Scientist: How does a binder cover a surface where nonpolar side chains sit beside charged ones that are costly to take out of water? That is the problem on this N-acetyltransferase from Castellaniella, and we start from a 74-residue minibinder.

The target sequence, possibly one domain of the protein, is: MRAMLLRTLHPADLPGLDLIQTHCYAPSMLELADVLAGRLRAVPDWIWGVQDDEGLCAYLFTYPTRLGHLSPLNGNFHPAPDGDTLYLHDLAIHPRARGRGLAQRLIRHAWTRGRKAGLRHSALISVQDSERFWAAHGYRTRTELDDRQRACLAGYEQPARYMTRPLD

The starting binder is: MSEEEEEALRRKAEEIYEENKHLLKAPAKLVAYVARGYLHVFLFNDEDVMLIRIRREGGRFKYELKVFRWREEQ

Predicted complex (target, then binder):
Amino acid sequence: MRAMLLRTLHPADLPGLDLIQTHCYAPSMLELADVLAGRLRAVPDWIWGVQDDEGLCAYLFTYPTRLGHLSPLNGNFHPAPDGDTLYLHDLAIHPRARGRGLAQRLIRHAWTRGRKAGLRHSALISVQDSERFWAAHGYRTRTELDDRQRACLAGYEQPARYMTRPLD
Amino acid sequence: MSEEEEEALRRKAEEIYEENKHLLKAPAKLVAYVARGYLHVFLFNDEDVMLIRIRREGGRFKYELKVFRWREEQ
């Protein structure tokens, strides 16, 4: 069984990050490489990936924010100093690495780090029919959204759902 | 994309880099891959990165080029 190293990501990982997203998402859902780089600069302690012997094969972008904040597609991250919520913005697994529990490894790692930081919730937008996957991880869809939240959600390819869970 | 077409795009990307390498603060390592009809090229060092996305269209090379720093100065 191949060694799968979970680690923080660095600017040098940008080509691998871009490659993975091109295999995982429809063109309308791809994020600009300079936005990815900006996030690596803004929240270096909240972005992780998994590396195998062929290179980076999975990643998870997170940051601390306030419950009820939705992260726009192609938006920069603006972590909230008083935030209570671990936001999971983008989880992607290269097709060559699927079926090896990497999504669960990354999610559990992020939860552990969020709990250590005192975050009390986790939130995300589910896309590409992933609602059931996230529900199995304890997230629930929130349907009572204000106009600002709905506008942000509408920027994603539909169907897209805002989902939250307690972190404790 | 054929191997011959990909190689032509890689040669053009290297020309673009050579013509623009003064925009980078240091010599760069090239990493590239093909996806969705483009060659995606990353030329990076510890300070900055040049991104080139390139394809052949109508017998001509069509490309986008962007340079940015890994760290923004305040």
């Amino acid at each position: 069984m191949r060694a799968m190293l979970l680690r923080t990501l660095h600017p040098a990982d940008l080509p691998g990050l871009d490659l993975i997203q091109t295999h995982c998402y429809a063109p309308s859902m791809l994020e600009l490489a300079d936005v990815l780089a900006g996030r690596l600069r803004a929240v270096p302690d909240w972005i992780w990936g998994v590396q195998d012997d062929e290179g980076l094969c999975a990643y998870l972008f997170t940051y601390p924010t306030r419950l009820g904040h939705l992260s726009p597609l192609n938006g920069n991250f603006h972590p909230a100093p008083d935030g209570d919520t671990l936001y999971l913005h983008d989880l992607a697994i290269h097709p060559r690495a699927r079926g090896r529990g990497l999504a669960q490894r990354l999610i559990r790692h992020a939860w552990t780090r969020g709990r250590k930081a005192g975050l009390r919730h986790s939130a995300l937008i589910s896309v590409q029919d992933s609602e059931r996957f996230w529900a199995a991880h304890g997230y629930r869809t929130r349907t009572e959204l204000d106009d600002r939240q709905r506008a942000c959600l509408a920027g994603y390819e539909q169907p897209a759902r805002y989902m939250t869970r307690p972190l404790d | 994309m054929s191997e011959e077409e990909e190689e032509a795009l890689r040669r053009k990307a290297e020309e673009i880099y050579e013509e623009n390498k003064h925009l980078l603060k240091a010599p760069a390592k090239l990493v590239a891959y093909v996806a969705r009809g483009y060659l995606h090229v990353f030329l990076f060092n510890d300070e900055d990165v040049m991104l080139i996305r390139i394809r052949r269209e109508g017998g001509r090379f069509k490309y986008e080029l962007k340079v940015f720093r890994w760290r923004e100065e305040q």

Colleague: The site is largely helical, mixing target Leu14, Pro15 and Ala37 with the charged Asp18, Asp34 and Arg41. The binder meets it with strands and loops. All structures and outcomes here come from prediction, not measurement. Each mutant is compared with the parent, meaning the best design so far.

Scientist: What does F42M do, on the binder's second strand?

Colleague: It is computed to be unfavorable. Binder Phe42 lies against target Leu14, Pro15 and Asp18, whereas the methionine mutant cannot be placed reliably on the target. A flexible chain may be a poor substitute for a flat, rigid ring. Phe42 stays.

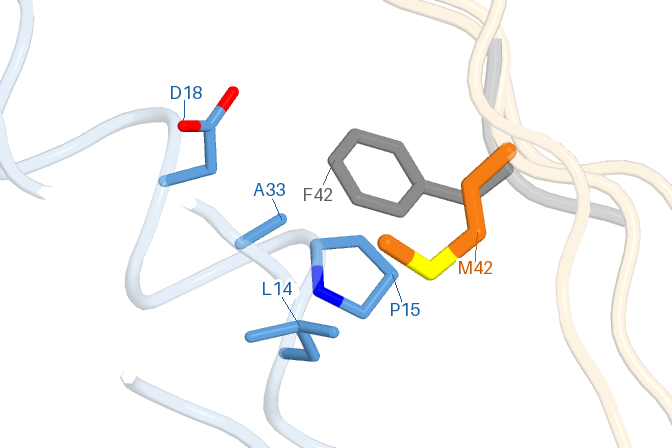
F42M beside target Leu14, Pro15, Asp18 and Ala33, with the old side chain gray, the new one orange and target residues blue. Here and below, any dashes link polar atoms that lie close in one sampled model; the text goes by what most predictions agree on, which may be fewer bonds.

Scientist: And F42L, at the same position?

Colleague: The modelled interface deteriorates, so the parent stands. The binding arrangement is again uncertain, leaving no new contacts to interpret. Leucine is nonpolar too, which suggests that this patch also depends on size and shape.

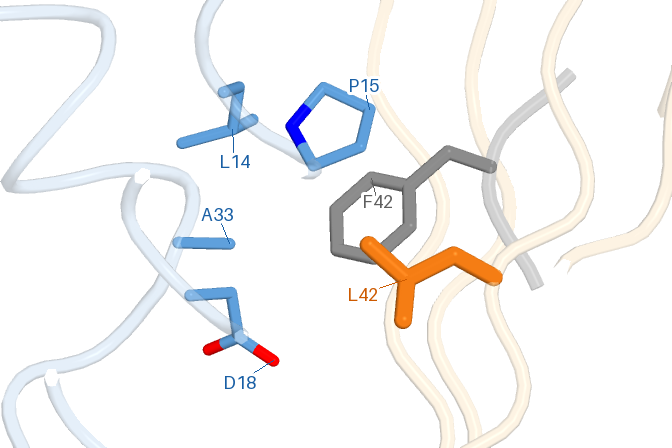
F42L with target Leu14, Pro15, Asp18 and Ala33.

Scientist: What about H40K, on the same strand?

Colleague: That mutant is expected to be a much stronger binder and becomes the parent. Binder His40 only grazes target Asp18, while Lys40 forms a salt bridge with it, probably because lysine is longer and more reliably positive. Elsewhere, binder Leu51 gains contact with target Asp34, binder Phe68 trades Asp34 for target Gly38 and Arg41, and binder Trp70 loses target Leu14.

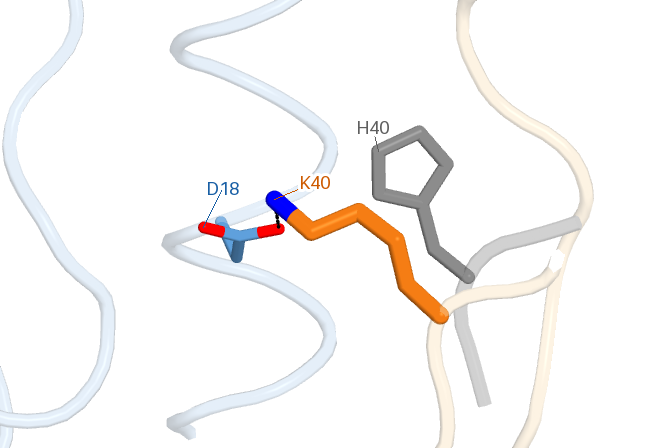
H40K beside target Asp18.

Scientist: How does R71D fare, in the loop near the binder's C-terminus?

Colleague: It is computed to be strongly unfavorable, and Arg71 is retained. Either side chain only brushes target Arg41. Binder Trp70 and Glu72 gain backbone hydrogen bonds to that arginine, while binder Phe68 loses its contact with it. An acid near arginine sounds attractive, but Asp71 makes no salt bridge, and the contacts do not readily explain so large a loss.

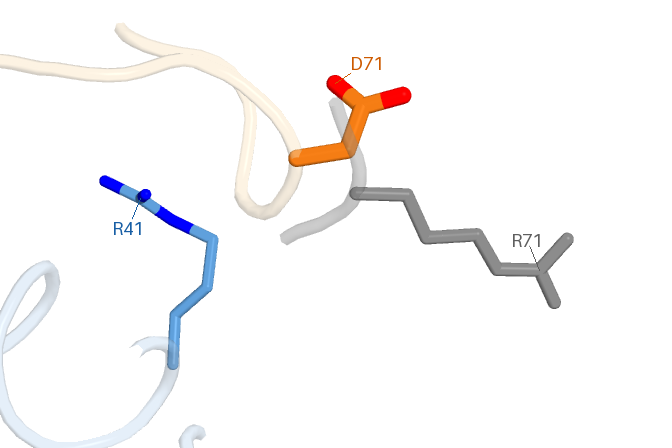
R71D beside target Arg41.

Scientist: What happens with A35G, on the first strand?

Colleague: The modelled interface deteriorates sharply, so alanine stays. Binder Ala35 has a marginal contact with target Thr22, and glycine keeps no consistent contact. That seems too little to account for the result. Glycine's flexibility may also destabilize the strand.

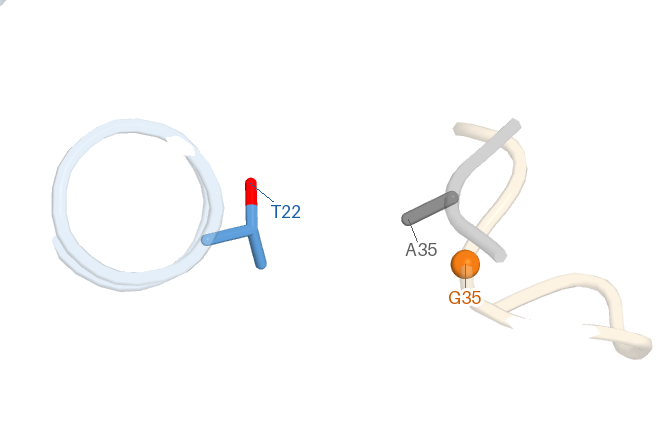
A35G beside target Thr22.

Scientist: And L51F, on the third strand?

Colleague: It is computed to be roughly neutral and is not carried forward. Binder Leu51 rests against target Ala33 and Asp34. Phenylalanine keeps both and reaches target Leu14, while binder Tyr33 picks up target Pro15. There appears to be room for a ring, but added contact need not bring added benefit.

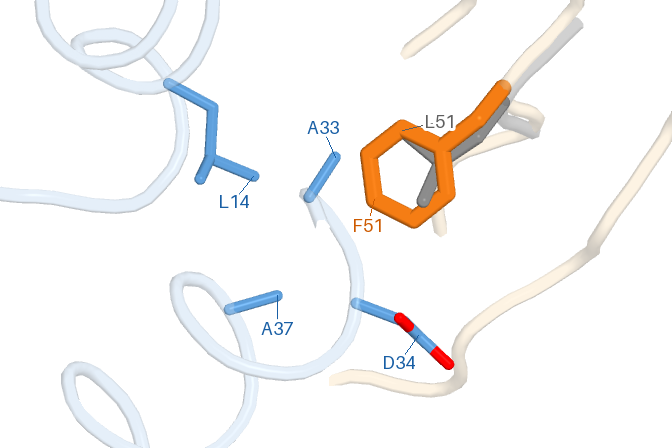
L51F with target Leu14, Ala33, Asp34 and Ala37.

Scientist: What comes of K66L, on the fourth strand?

Colleague: A much weaker binder is expected, and Lys66 remains. This binder lysine both lies along target Asp34 and forms a salt bridge with it. Leucine still touches Asp34 but has no charge, so it probably shields the carboxylate from water without offering it a partner.

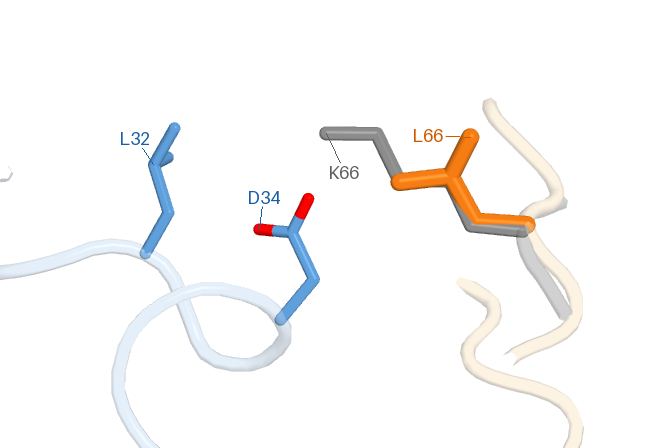
K66L with target Leu32 and Asp34.

Scientist: Back on the second strand, what does F42Y do?

Colleague: It is computed to be highly unfavorable and is dropped. The parent's fit against target Leu14, Pro15 and Asp18 gives way to an uncertain placement. Tyrosine adds only a hydroxyl, so I infer that the ring's tip has little room or little tolerance for a polar group.

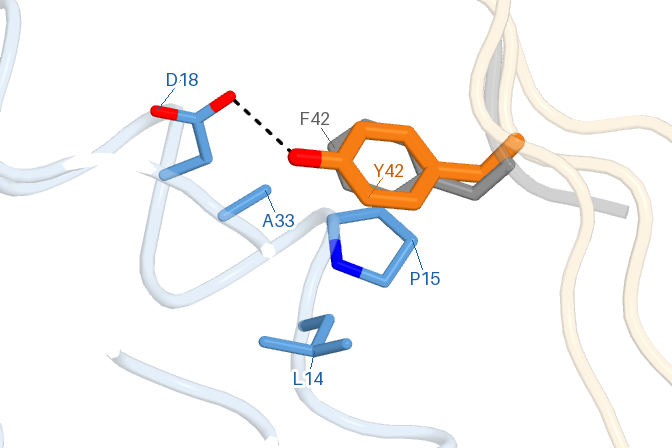
F42Y with target Leu14, Pro15, Asp18 and Ala33.

Scientist: What about F42M now that the parent carries Lys40?

Colleague: The modelled interface deteriorates severely, and Phe42 is kept. Once again the methionine mutant has no dependable docking geometry. Having binder Lys40 nearby apparently cannot make up for losing the ring's contacts.

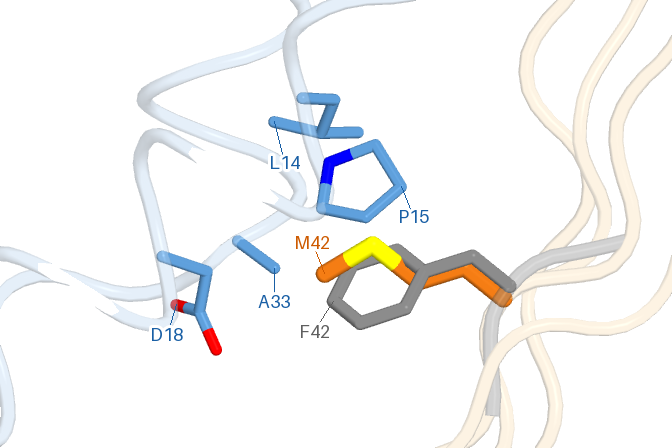
F42M alongside target Leu14, Pro15, Asp18 and Ala33.

Scientist: And K40S, along that strand?

Colleague: This mutant is expected to bind much more weakly, so Lys40 stays. Serine scarcely reaches target Asp18, and that salt bridge disappears. Binder Arg53 pairs with Asp18 instead, and binder Phe68 gains target Leu14 and Asp34. Meanwhile, binder Arg36 loses target Pro27, and binder Leu51 loses target Ala33 and Asp34. A salt bridge from another position does not seem to be an equal replacement.

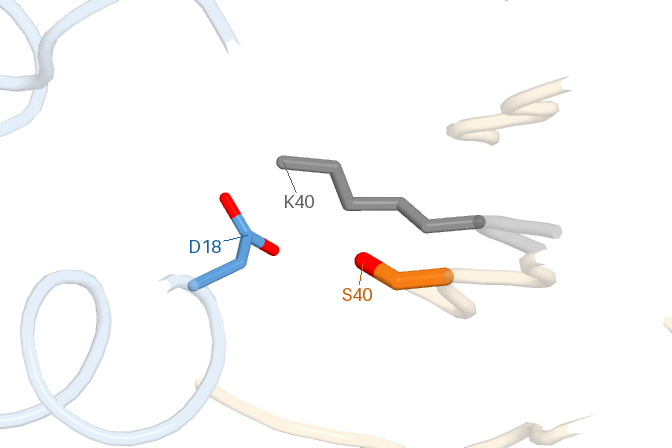
K40S beside target Asp18.

Scientist: How does R36E turn out, in the loop after the first strand?

Colleague: The modelled interface is about as good as before, and the parent is kept. Binder Arg36 hydrogen-bonds to the backbone of target Thr22 and Tyr25 and touches Pro27. Glutamate lies against target Leu30 instead. Those hydrogen bonds may contribute little overall, or the new contact may offset their loss.

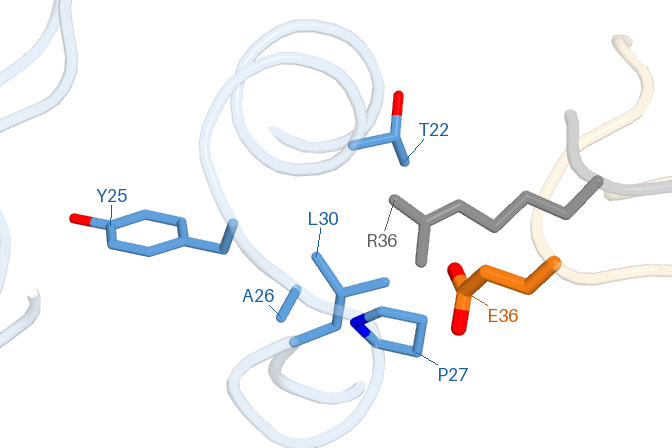
R36E with target Thr22, Tyr25, Ala26, Pro27 and Leu30.

Scientist: What does L51R do on the third strand?

Colleague: It is computed to be very unfavorable, so Leu51 remains. Leucine's contact with target Ala33 and Asp34 might suggest an opening for a salt bridge, yet the arginine mutant yields no trustworthy complex. Since phenylalanine is tolerated, the position probably needs a nonpolar side chain.

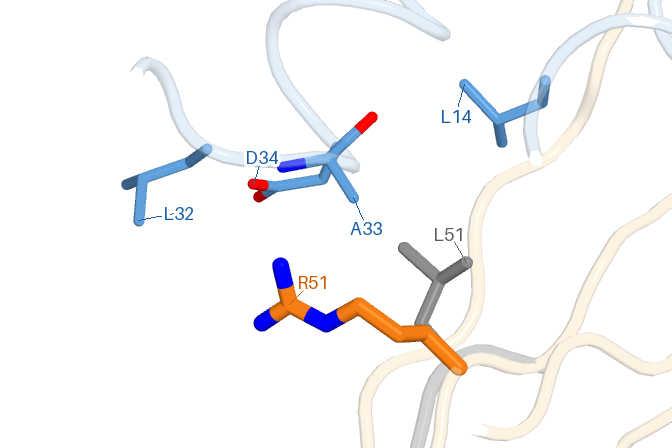
L51R overlaid on the parent's pose, with target Leu14, Leu32, Ala33 and Asp34.

Scientist: And W70Y, in the loop after the fourth strand?

Colleague: The modelled interface deteriorates greatly, and tryptophan stays. Binder Trp70 covers target Pro11 and Ala37. Tyrosine keeps both, adds target Leu14, hydrogen-bonds to the Pro11 backbone and makes a backbone hydrogen bond to target Arg41. Binder Phe68 gains target Leu14, Ala33 and Asp34, but binder Leu51 loses Ala33 and Asp34, and binder Arg36 loses its bond to the target Thr22 backbone. The smaller ring or this rearrangement could be responsible; the contacts do not settle it.

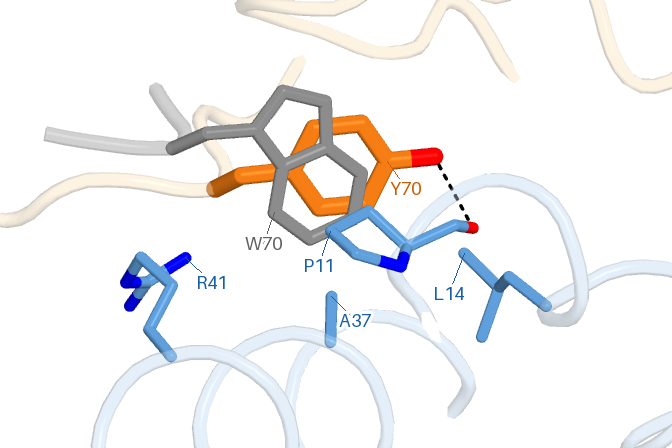
W70Y with target Pro11, Leu14, Ala37 and Arg41.

Scientist: What is the result of F42E, on the second strand?

Colleague: It is expected to give a far weaker binder and is discarded. No reliable placement emerges. Glutamate would remove the ring from target Leu14 and Pro15 and put negative charge near target Asp18, both plausible penalties.

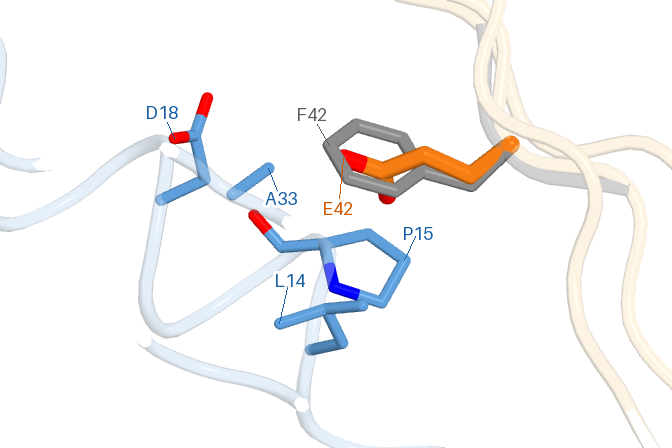
F42E overlaid on the parent's pose, with target Leu14, Pro15, Asp18 and Ala33.

Scientist: How about K66R, on the fourth strand?

Colleague: The mutation is computed to be unfavorable, and lysine is retained. Arginine keeps the salt bridge to target Asp34 but no longer lies snugly against it, and binder Arg36 loses its hydrogen bond to the target Thr22 backbone. Taken with the larger loss for leucine, this suggests that charge matters most here and fit matters too.

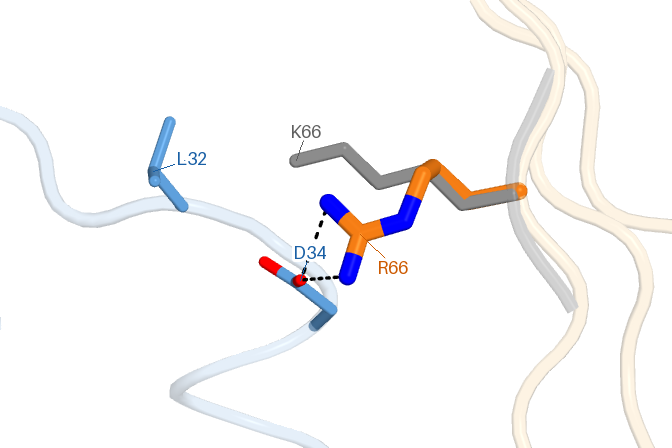
K66R with target Leu32 and Asp34.

Scientist: What happens with F44L, on the second strand?

Colleague: The modelled interface improves, making this mutant the parent. Binder Phe44 touches target Ala12 and Pro15, whereas leucine touches only Pro15. The smaller nonpolar side chain may sit more comfortably against the helix, though the contacts alone do not explain the gain.

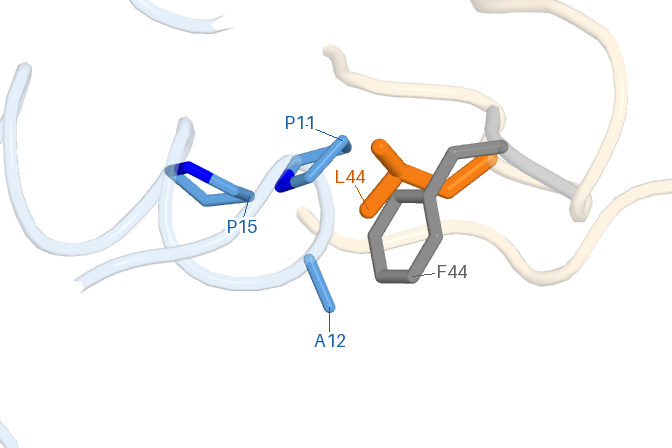
F44L with target Pro11, Ala12 and Pro15.

Scientist: And K40R, on the same strand?

Colleague: It is computed to be favorable and is carried forward. Binder Arg40 preserves the salt bridge to target Asp18 and also reaches target Thr22. Binder Tyr33 now rests against target Pro15 and hydrogen-bonds to its backbone, and binder Arg36 settles against Thr22. Compared with histidine and serine, a long positive side chain seems to suit this position, and arginine's broad end may add useful packing.

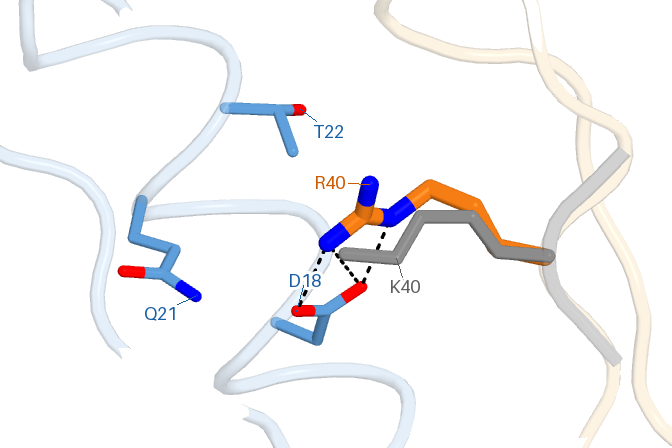
K40R with target Asp18, Gln21 and Thr22.

Scientist: Which design is best overall?

Colleague: That one, which differs from the start by H40R and F44L. It is expected to be a much stronger binder than the starting design, and its interface is predicted with confidence.

Its sequence is: MSEEEEEALRRKAEEIYEENKHLLKAPAKLVAYVARGYLRVFLLNDEDVMLIRIRREGGRFKYELKVFRWREEQ

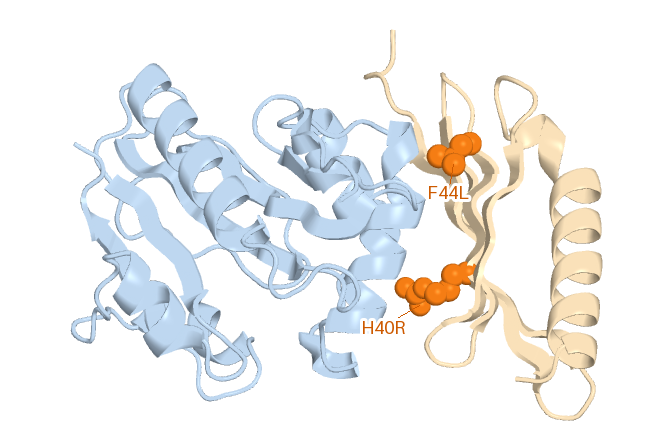
The whole final complex, with the target pale blue, the binder pale orange and the side chains changed by H40R and F44L as orange spheres.

Scientist: So what does this target want from a binder?

Colleague: The predictions favor well-fitted nonpolar groups flanked by positive partners for the target's acids. Binder Phe42 covers target Leu14 and Pro15, with binder Val31 and Leu44 also on Pro15 and binder Trp70 over target Pro11, Leu14 and Ala37. Target Asp18 is best served by arginine at binder position 40, followed by lysine, and target Asp34 by lysine at binder position 66. Binder position 51 accepts leucine or phenylalanine, and position 36 tolerates a charge reversal. Binder Tyr33 hydrogen-bonds to target Asp18, and binder Phe68, Arg69 and Glu72 engage target Arg41, though no mutation tests those binder residues.

The predictions argue against replacing binder Phe42, even with tyrosine, removing the positive charge at 40 or 66, or introducing Gly35, Arg51, Tyr70 or Asp71. They favor the shape and placement of each side chain over simply adding contacts.